The target is a LysR family transcriptional regulator from Actinomycetes.

Target sequence: MNERELRTFVAIVEAGRMDRAATTLGYSQPAVSYQIKCLEQELGTRLFLRHPDGTELTKDGAMVLPAARAVLTLLDGIKEVATRDIRDPVGLRVSG

Starting binder: MSKEEIKDLIEEAMNIFIRAFPEAFREVKRIADKNKDDDDKDGDDSDDDDDDLYARLGDRLFRKLFDLAEKVIEKLRKLLEEKS

A model of the two together, with the target as the first chain:
Amino acid sequence: MNERELRTFVAIVEAGRMDRAATTLGYSQPAVSYQIKCLEQELGTRLFLRHPDGTELTKDGAMVLPAARAVLTLLDGIKEVATRDIRDPVGLRVSG
Amino acid sequence: MSKEEIKDLIEEAMNIFIRAFPEAFREVKRIADKNKDDDDKDGDDSDDDDDDLYARLGDRLFRKLFDLAEKVIEKLRKLLEEKS
């Protein structure tokens, strides 16, 4: 499990569809799908159900979502410590 | 202290937190399974009660991870200040 898998999970929730999340993140849809598969294997559960109209969050996905957002916020805080050099203080934190 | 050493310390802290996430999730899931033994799970097709339980357990998972990560970040910040 890594930060990019968690960011991809949240992006799919925000977009409601994997193809839209892939476009927003600048990834291919197979890369997005693979990252979610890896995250689901790490957690031992499914986070999404696929529908023709989009992607639905499972019960376990709804449990994970607030924790995933918390983790990403805290990882951004850790990166702030790493990037306290003044040259690049802001942009890298926001874009991920 | 070198930038590479700082980066290694930060990656170790992130790995500790990232590895703790699945374990914390499994622990919360075990609590959910215990509560299902008390409650009859066949009674409601809408699953609204399960959704509320899972949302509350997710909130607990969030609080546990947030508290742990604040402690890790504070410890890292102090270590980096002392080593510089």
């Amino acid at each position: 499990m890594n930060e990019r898998e968690l960011r991809t999970f949240v992006a799919i929730v925000e977009a409601g569809r994997m193809d839209r999340a892939a476009t927003t993140l600048g990834y291919s849809q197979p890369a997005v799908s693979y990252q979610i598969k890896c995250l689901e294997q790490e957690l031992g559960t499914r986070l999404f159900l696929r529908h023709p109209d989009g992607t639905e969050l499972t019960k376990d996905g709804a449990m994970v979502l607030p924790a995933a957002r918390a983790v990403l916020t805290l990882l951004d805080g850790i990166k702030e410590v790493a990037t306290r050099d003044i040259r690049d203080p802001v942009g890298l934190r926001v874009s991920g | 202290m070198s930038k590479e050493e700082i980066k290694d310390l930060i990656e170790e802290a992130m790995n500790i937190f990232i590895r703790a996430f699945p374990e914390a999730f499994r622990e919360v899931k075990r609590i959910a399974d215990k509560n299902k033994d008390d409650d009859d799970k066949d009674g409601d097709d809408s699953d609204d009660d399960d959704d509320d339980l899972y949302a509350r357990l997710g909130d607990r998972l969030f609080r546990k991870l947030f508290d742990l990560a604040e402690k890790v970040i504070e410890k890292l910040r102090k270590l980096l200040e002392e080593k510089s």

All structures and outcomes here are computed predictions, untested by experiment.

## Trial 1: G58A, F62R

In the binder's second helix, Gly58 grazes target Met63 and Phe62 rests on target Ala70. G58A with F62R is likely an improvement. Ala58 packs against Met63, Arg62 only skims target Pro66 and Ala70, and binder Leu65 gains target Ala67. The added methyl may fill a gap and steady the helix, though neither edit is tested alone. This variant becomes the parent, the design that trials build on until another beats it.

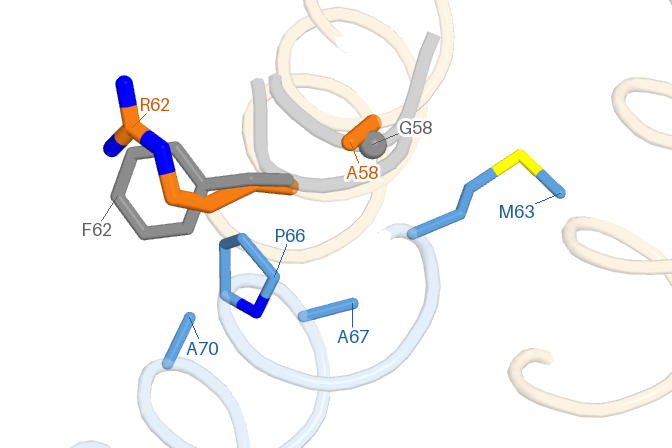
G58A and F62R (old side chains gray, new orange) beside target Met63, Pro66, Ala67 and Ala70 (blue). These views use one predicted model apiece and draw its polar contacts as dashes; some don't hold up in repeat predictions, and the text doesn't count them.

## Trial 2: R26K, Y54H

Binder Arg26 hydrogen-bonds to the backbone of target Glu42, and Tyr54 lies against target Lys59 and Met63. For this variant, we'd expect weaker binding than the parent's. No reliable pose emerges. The smaller, more polar histidine may cover Met63 less well, but the edits' effects cannot be separated.

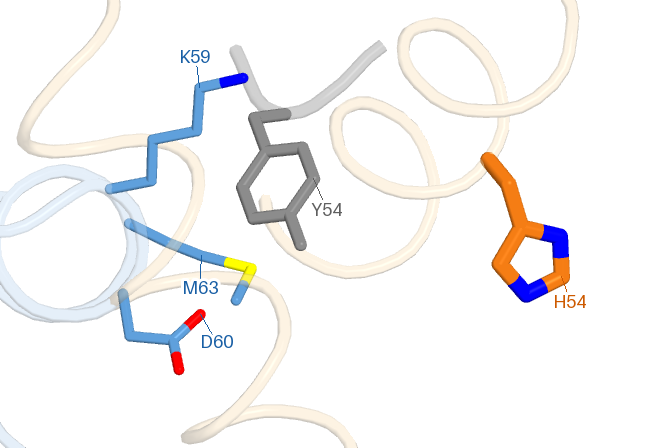
Y54H overlaid on the parent's pose, near target Lys59, Asp60 and Met63.

## Trial 3: I6A, F25M

Binder Ile6 brushes target Ala82 and Asp85, while Phe25 nestles among target Leu43, Thr45, Asp60, Met63 and Val64. The edits are predicted to leave the binder holding far less tightly. Its placement becomes uncertain, perhaps because flexible methionine cannot fill the space of a broad, flat ring.

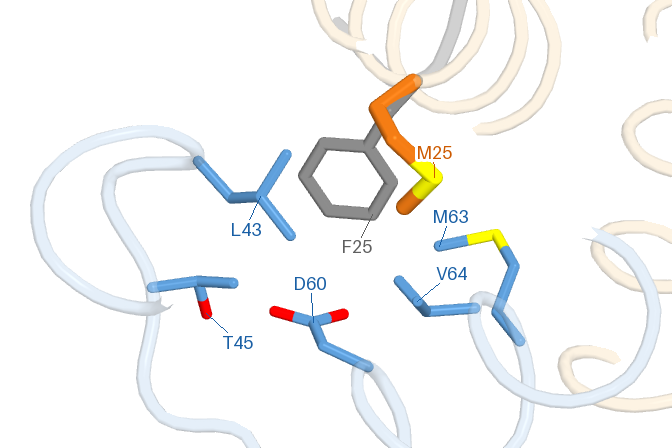
F25M overlaid on the parent's pose, among target Leu43, Thr45, Met63 and Val64.

## Trial 4: P22A, A69L, R77K

Binder Pro22 contacts target Met1, Glu42 and Leu43, Ala69 meets target Leu74, and Arg77 grazes target Leu92. The prediction for this trio: a far worse binder. There is no dependable pose to inspect. Lost proline packing or crowding by Leu69 could be responsible.

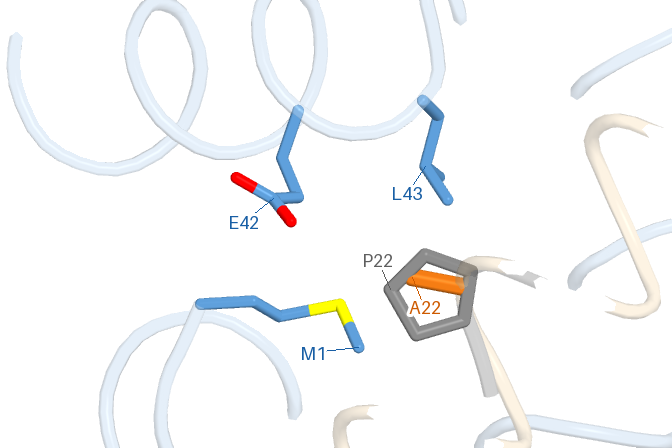
P22A beside target Met1, Glu42 and Leu43.

## Trial 5: A20G, L76A

Neither Ala20 nor Leu76 of the binder touches the target consistently. A20G with L76A is likely a setback. The replacements make no lasting contact either, but binder Phe17 shifts from target Ile78 to Val71. A mid-helix glycine and a trimmed leucine may loosen the binder's own fold.

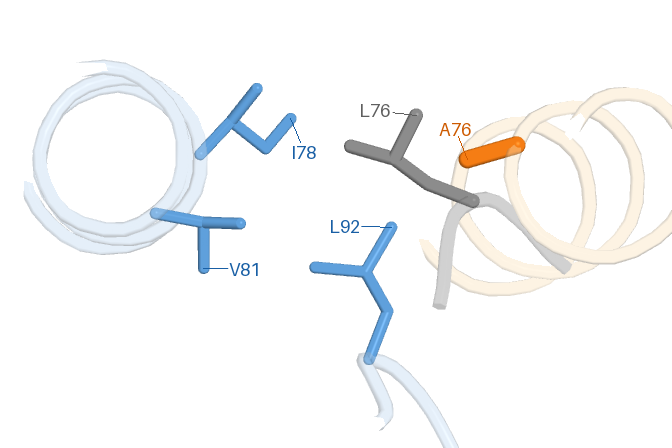
L76A with target Ile78, Val81 and Leu92.

## Trial 6: I18L, D48E

Binder Ile18 sits against target Met1, and Asp48 has no regular target partner. We'd expect this variant to bind more strongly than the parent, and both edits are kept. Leu18 meets target Asn2, while Glu48 stays unengaged. Leucine's shape may suit this spot better, and both new residues generally favor helices.

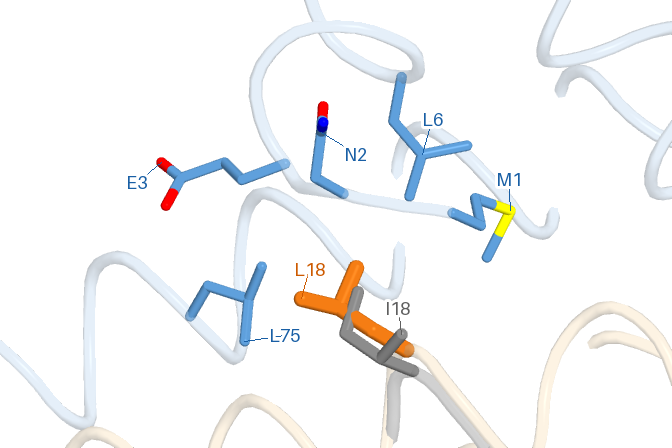
I18L near target Met1, Asn2 and Leu75.

## Trial 7: I6K, K29P

Binder Ile6 touches target Ile86, and Lys29 packs and forms a salt bridge with target Asp60. As modelled, the edits leave binding far weaker. The complex has no trustworthy arrangement. Proline cannot keep the salt bridge and probably distorts the first helix, while Lys6 puts charge at a nonpolar contact.

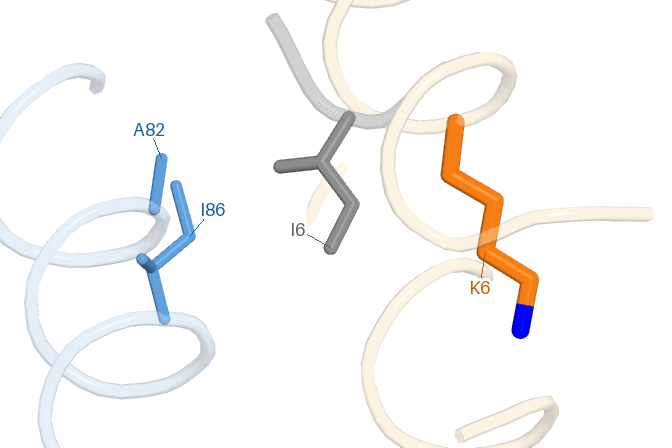
I6K overlaid on the parent's pose, near target Ala82 and Ile86.

## Trial 8: M14Y, L61V

Binder Met14 spans target Leu75, Ile78 and Lys79, and Leu61 covers target Ala67. M14Y with L61V: a much worse predicted binder. Its contacts are unresolved. A rigid tyrosine may not fit where methionine bends, and valine may fall short of Ala67.

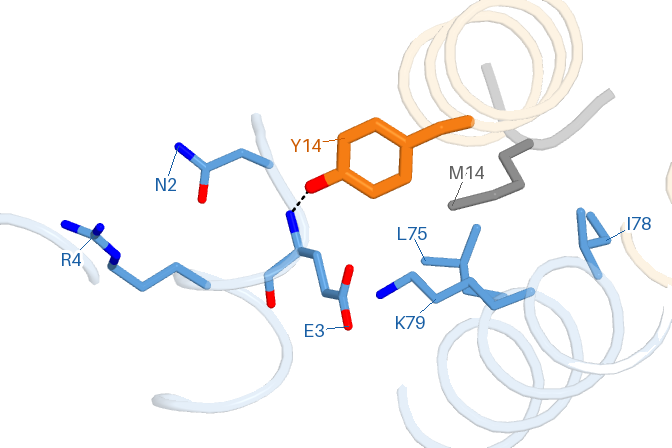
M14Y near target Leu75, Ile78 and Lys79.

## Trial 9: A69G, R77K, S84A

Binder Ala69 rests on target Leu74, while Arg77 and Ser84 lack stable target contacts. The trio is likely an improvement and carries forward. Gly69 only grazes Leu74, and Lys77 reaches target Val81. Binder Leu65 and Phe66 lose target Ala67 and Ala70, respectively. The contacts do not readily explain the gain.

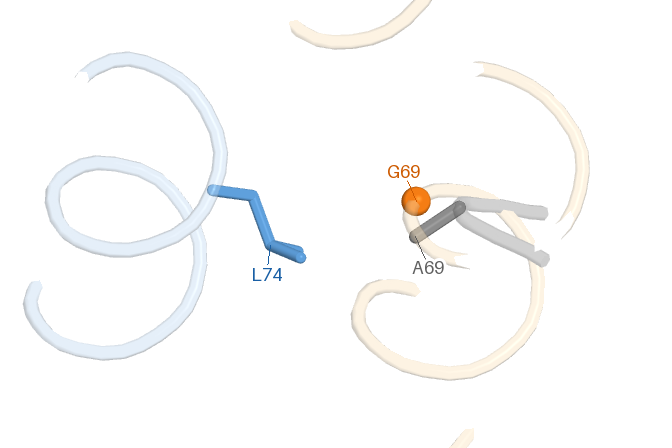
A69G opposite target Leu74.

## Trial 10: F66M, I73A

Binder Phe66 leans on target Leu74, and Ile73 on target Ile78. We'd expect binding on par with the parent's, so the parent stays. Met66 touches target Ala70 and Leu74, Ala73 disengages, and binder Lys77 loses target Val81. Gains and losses may cancel.

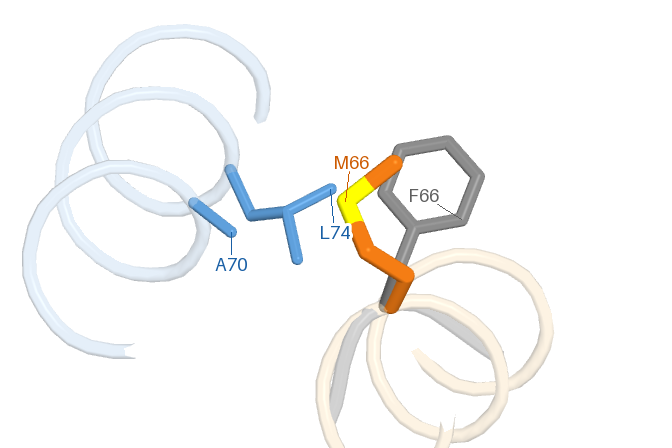
F66M beside target Ala70 and Leu74.

## Trial 11: R26D, A58L, K83Y

Binder Arg26 hydrogen-bonds to target Glu42's backbone, Ala58 abuts target Met63, and Lys83 has no steady partner. These edits are predicted to loosen binding greatly. No clear pose results. Aspartate cannot donate that hydrogen bond and may repel Glu42, while Leu58 may crowd Met63.

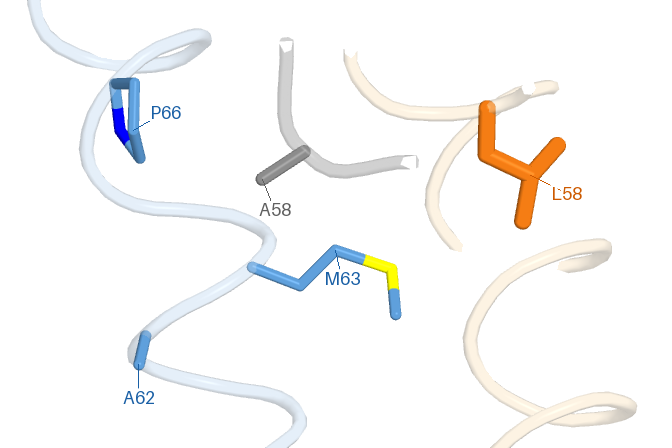
A58L overlaid on the parent's pose, near target Ala62, Met63 and Pro66.

## Trial 12: D51E, Y54D, E81Q

Binder Asp51 forms a salt bridge with target Lys59, Tyr54 covers target Lys59 and Met63, and Glu81 is unengaged. The combination is likely a setback. Asp54 now pairs with Lys59, but binder positions 50 and 51 lose their bridges to it, and Gln81 adds no contact. Relocating a charge pair probably cannot repay the lost aromatic packing.

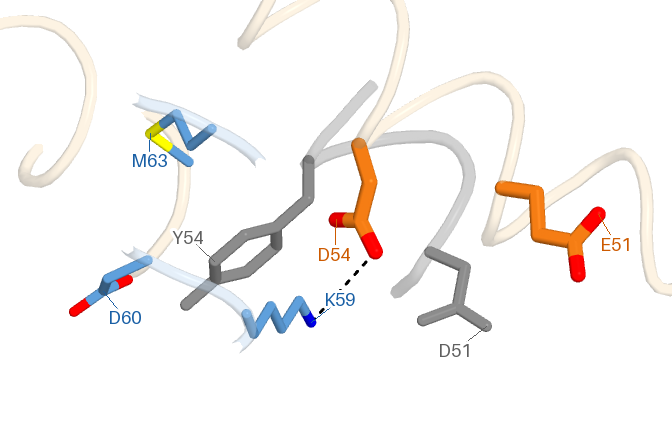
Y54D and D51E near target Lys59, Asp60 and Met63.

## Trial 13: F21Y, D51N, L76F

Binder Phe21 fills a pocket of target Met1, Leu6, Leu43, Val64, Ala67, Ala68 and Val71. Binder Asp51 pairs with target Lys59, and Leu76 touches target Ile78. We'd expect far weaker binding than the parent's.

Tyr21 loses Leu6 but hydrogen-bonds to the backbone of Val64 and Ala68. Asn51 drops the salt bridge, Phe76 adds target Ala82, and binder Met14 trades target Ile78 for Glu3. Burying a hydroxyl in this greasy pocket may cost more than its hydrogen bonds return, though the other edits could contribute.

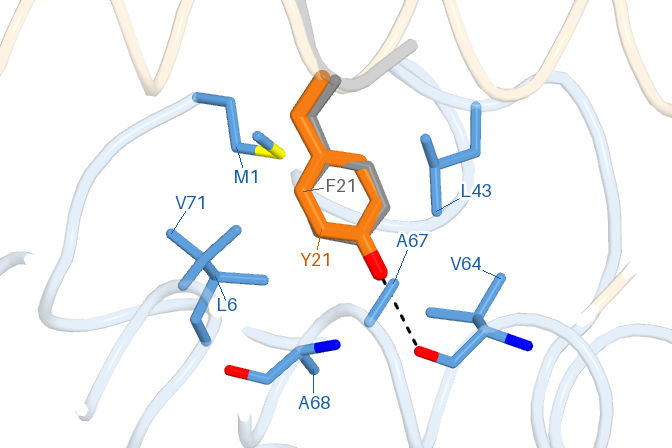
F21Y among target Leu6, Val64, Ala68 and Val71.

## Trial 14: F66E, I73W

Binder Phe66 and Ile73 contact target Leu74 and Ile78, respectively. As modelled, the binder holds about as tightly after these edits, and neither is kept. Glu66 and binder Arg62 meet target Ala70, and Trp73 covers target Ile78 and Val81, which binder Met14 and Lys77 respectively give up. Packing seems merely redistributed.

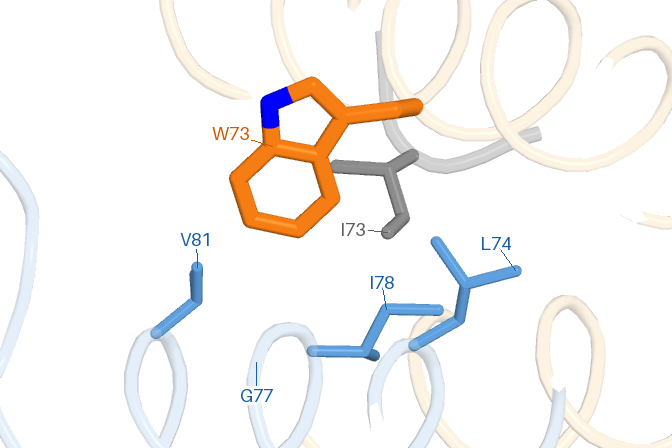
I73W beside target Leu74, Gly77, Ile78 and Val81.

## Trial 15: L57W, G69I, E81Y

Binder Leu57 skims target Met63, Gly69 skims target Leu74, and Glu81 makes no lasting contact. The computed verdict: a far worse binder. It cannot be placed reliably. As in trial 4, bulk at position 69 may push the helices off the target, though Trp57 could also clash.

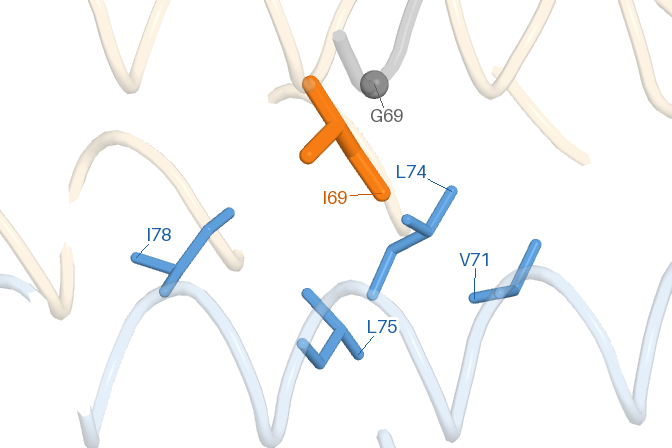
G69I near target Val71, Leu74, Leu75 and Ile78.

## Trial 16: I10L, F21Q, F25K

Binder Ile10 touches target Ala82, while Phe21 and Phe25 share the patch around target Leu43 and Val64. These edits are likely a major setback. No convincing pose remains, plausibly because polar and charged side chains replace both rings on a largely nonpolar surface.

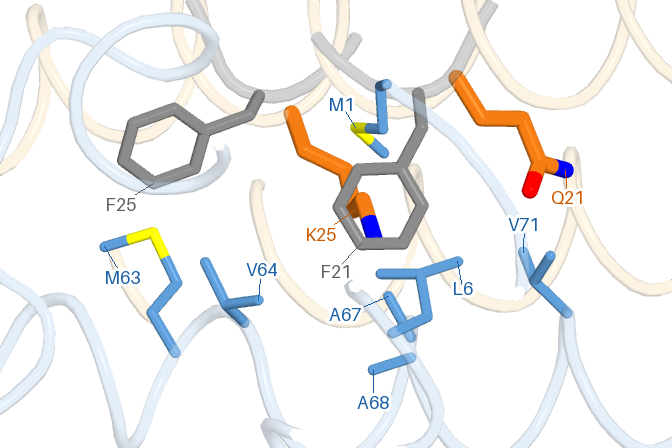
F21Q and F25K overlaid on the parent's pose, near target Met63, Val64, Ala67 and Val71.

## Trial 17: F21W, K29F

Binder Phe21 occupies its nonpolar pocket, and Lys29 pairs with target Asp60. For this variant, we'd expect much weaker binding than the parent's. The binding geometry is uncertain. Tryptophan may overfill the pocket, and Phe29 cannot form the salt bridge.

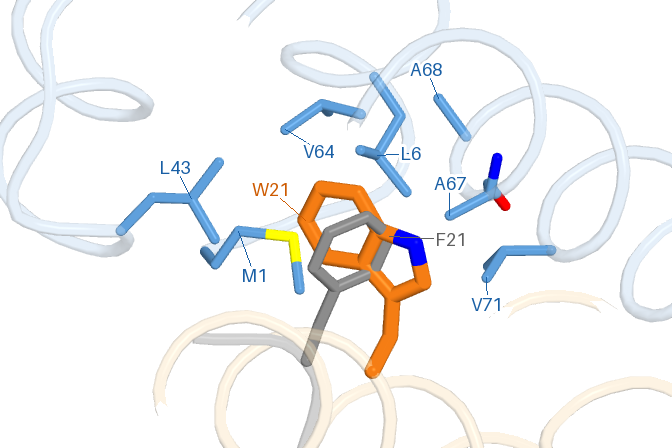
F21W among target Met1, Leu6, Leu43, Val64 and Val71.

## Trial 18: F17L, R26K

Binder Phe17 lies across target Leu74, Leu75 and Ile78, and Arg26 hydrogen-bonds to target Glu42's backbone. The edits are predicted to leave the binder holding far more tightly, and both enter the parent.

Leu17 settles on target Val71 and Leu74, Lys26 keeps the hydrogen bond and adds target Leu43, and binder Leu18 gains target Leu75. The smaller leucine may let the helix seat more snugly. R26K also appears in trial 2, which casts suspicion on Y54H there, but it is never tested alone.

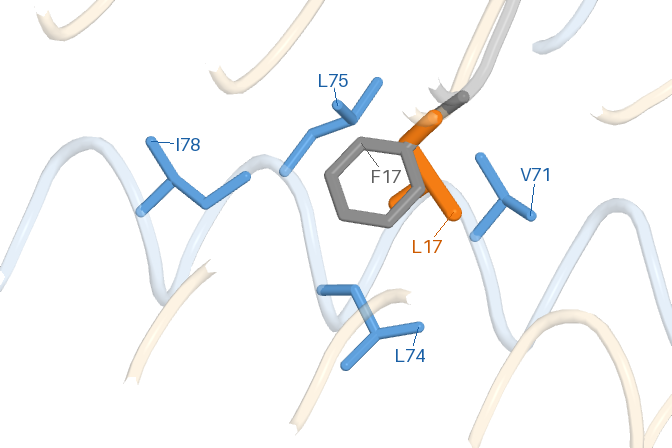
F17L beside target Val71, Leu74, Leu75 and Ile78.

## Trial 19: L18T, E70L

Binder Leu18 contacts target Asn2 and Leu75, and Glu70 brushes target Leu74. L18T with E70L: a far worse predicted binder. Neither new residue holds a target contact, and binder Leu76 loses target Val81. Threonine is probably too short and polar to replace leucine here.

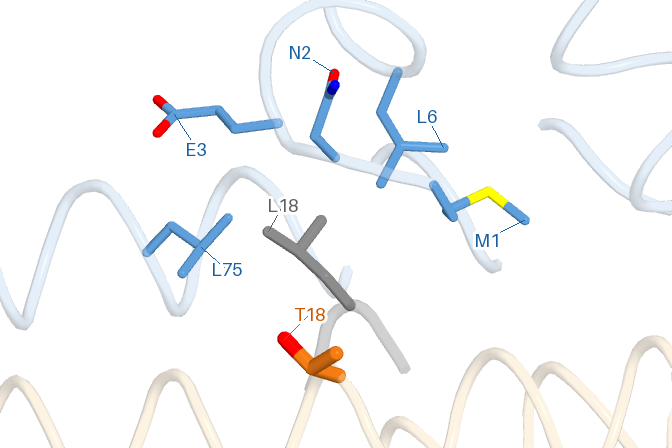
L18T near target Met1, Asn2 and Leu75.

## The final design

The best design comes from trial 18 and is predicted to bind far better than the start. It carries F17L, I18L, R26K, D48E, G58A, F62R, A69G, R77K and S84A.

Final binder: MSKEEIKDLIEEAMNILLRAFPEAFKEVKRIADKNKDDDDKDGDDSDEDDDDLYARLADRLRRKLFDLGEKVIEKLKKLLEEKA

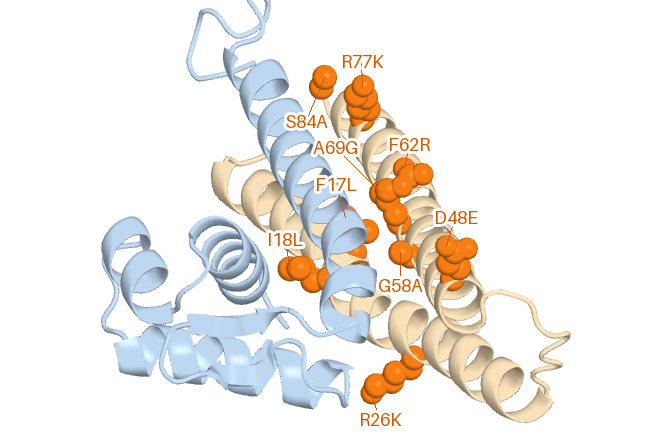
The final complex, with the target pale blue, the binder pale orange and side chains changed from the start as orange spheres.

## What this target wants

The predictions favor two helices presenting closely fitted nonpolar side chains, although grouped edits make each position's preference an inference. Binder Phe21 and Phe25 anchor the interface around target Val64, and every variant replacing either fares far worse. Aliphatic side chains at binder positions 14, 17 and 18 (methionine, leucine, leucine) suit the surface around target Leu74 and Leu75. Binder Tyr54 and a small Ala58 cover target Met63.

At the rim, the favored binder offers Lys26 to target Glu42's backbone, Lys29 to target Asp60, and Asp51 to target Lys59. Binder positions 66 and 73 tolerate varied side chains. The predictions argue against polar or larger residues at binder position 21, bulk at 58 or 69, a short polar residue at 18, lost salt bridges, and glycine or proline substitutions in the first helix.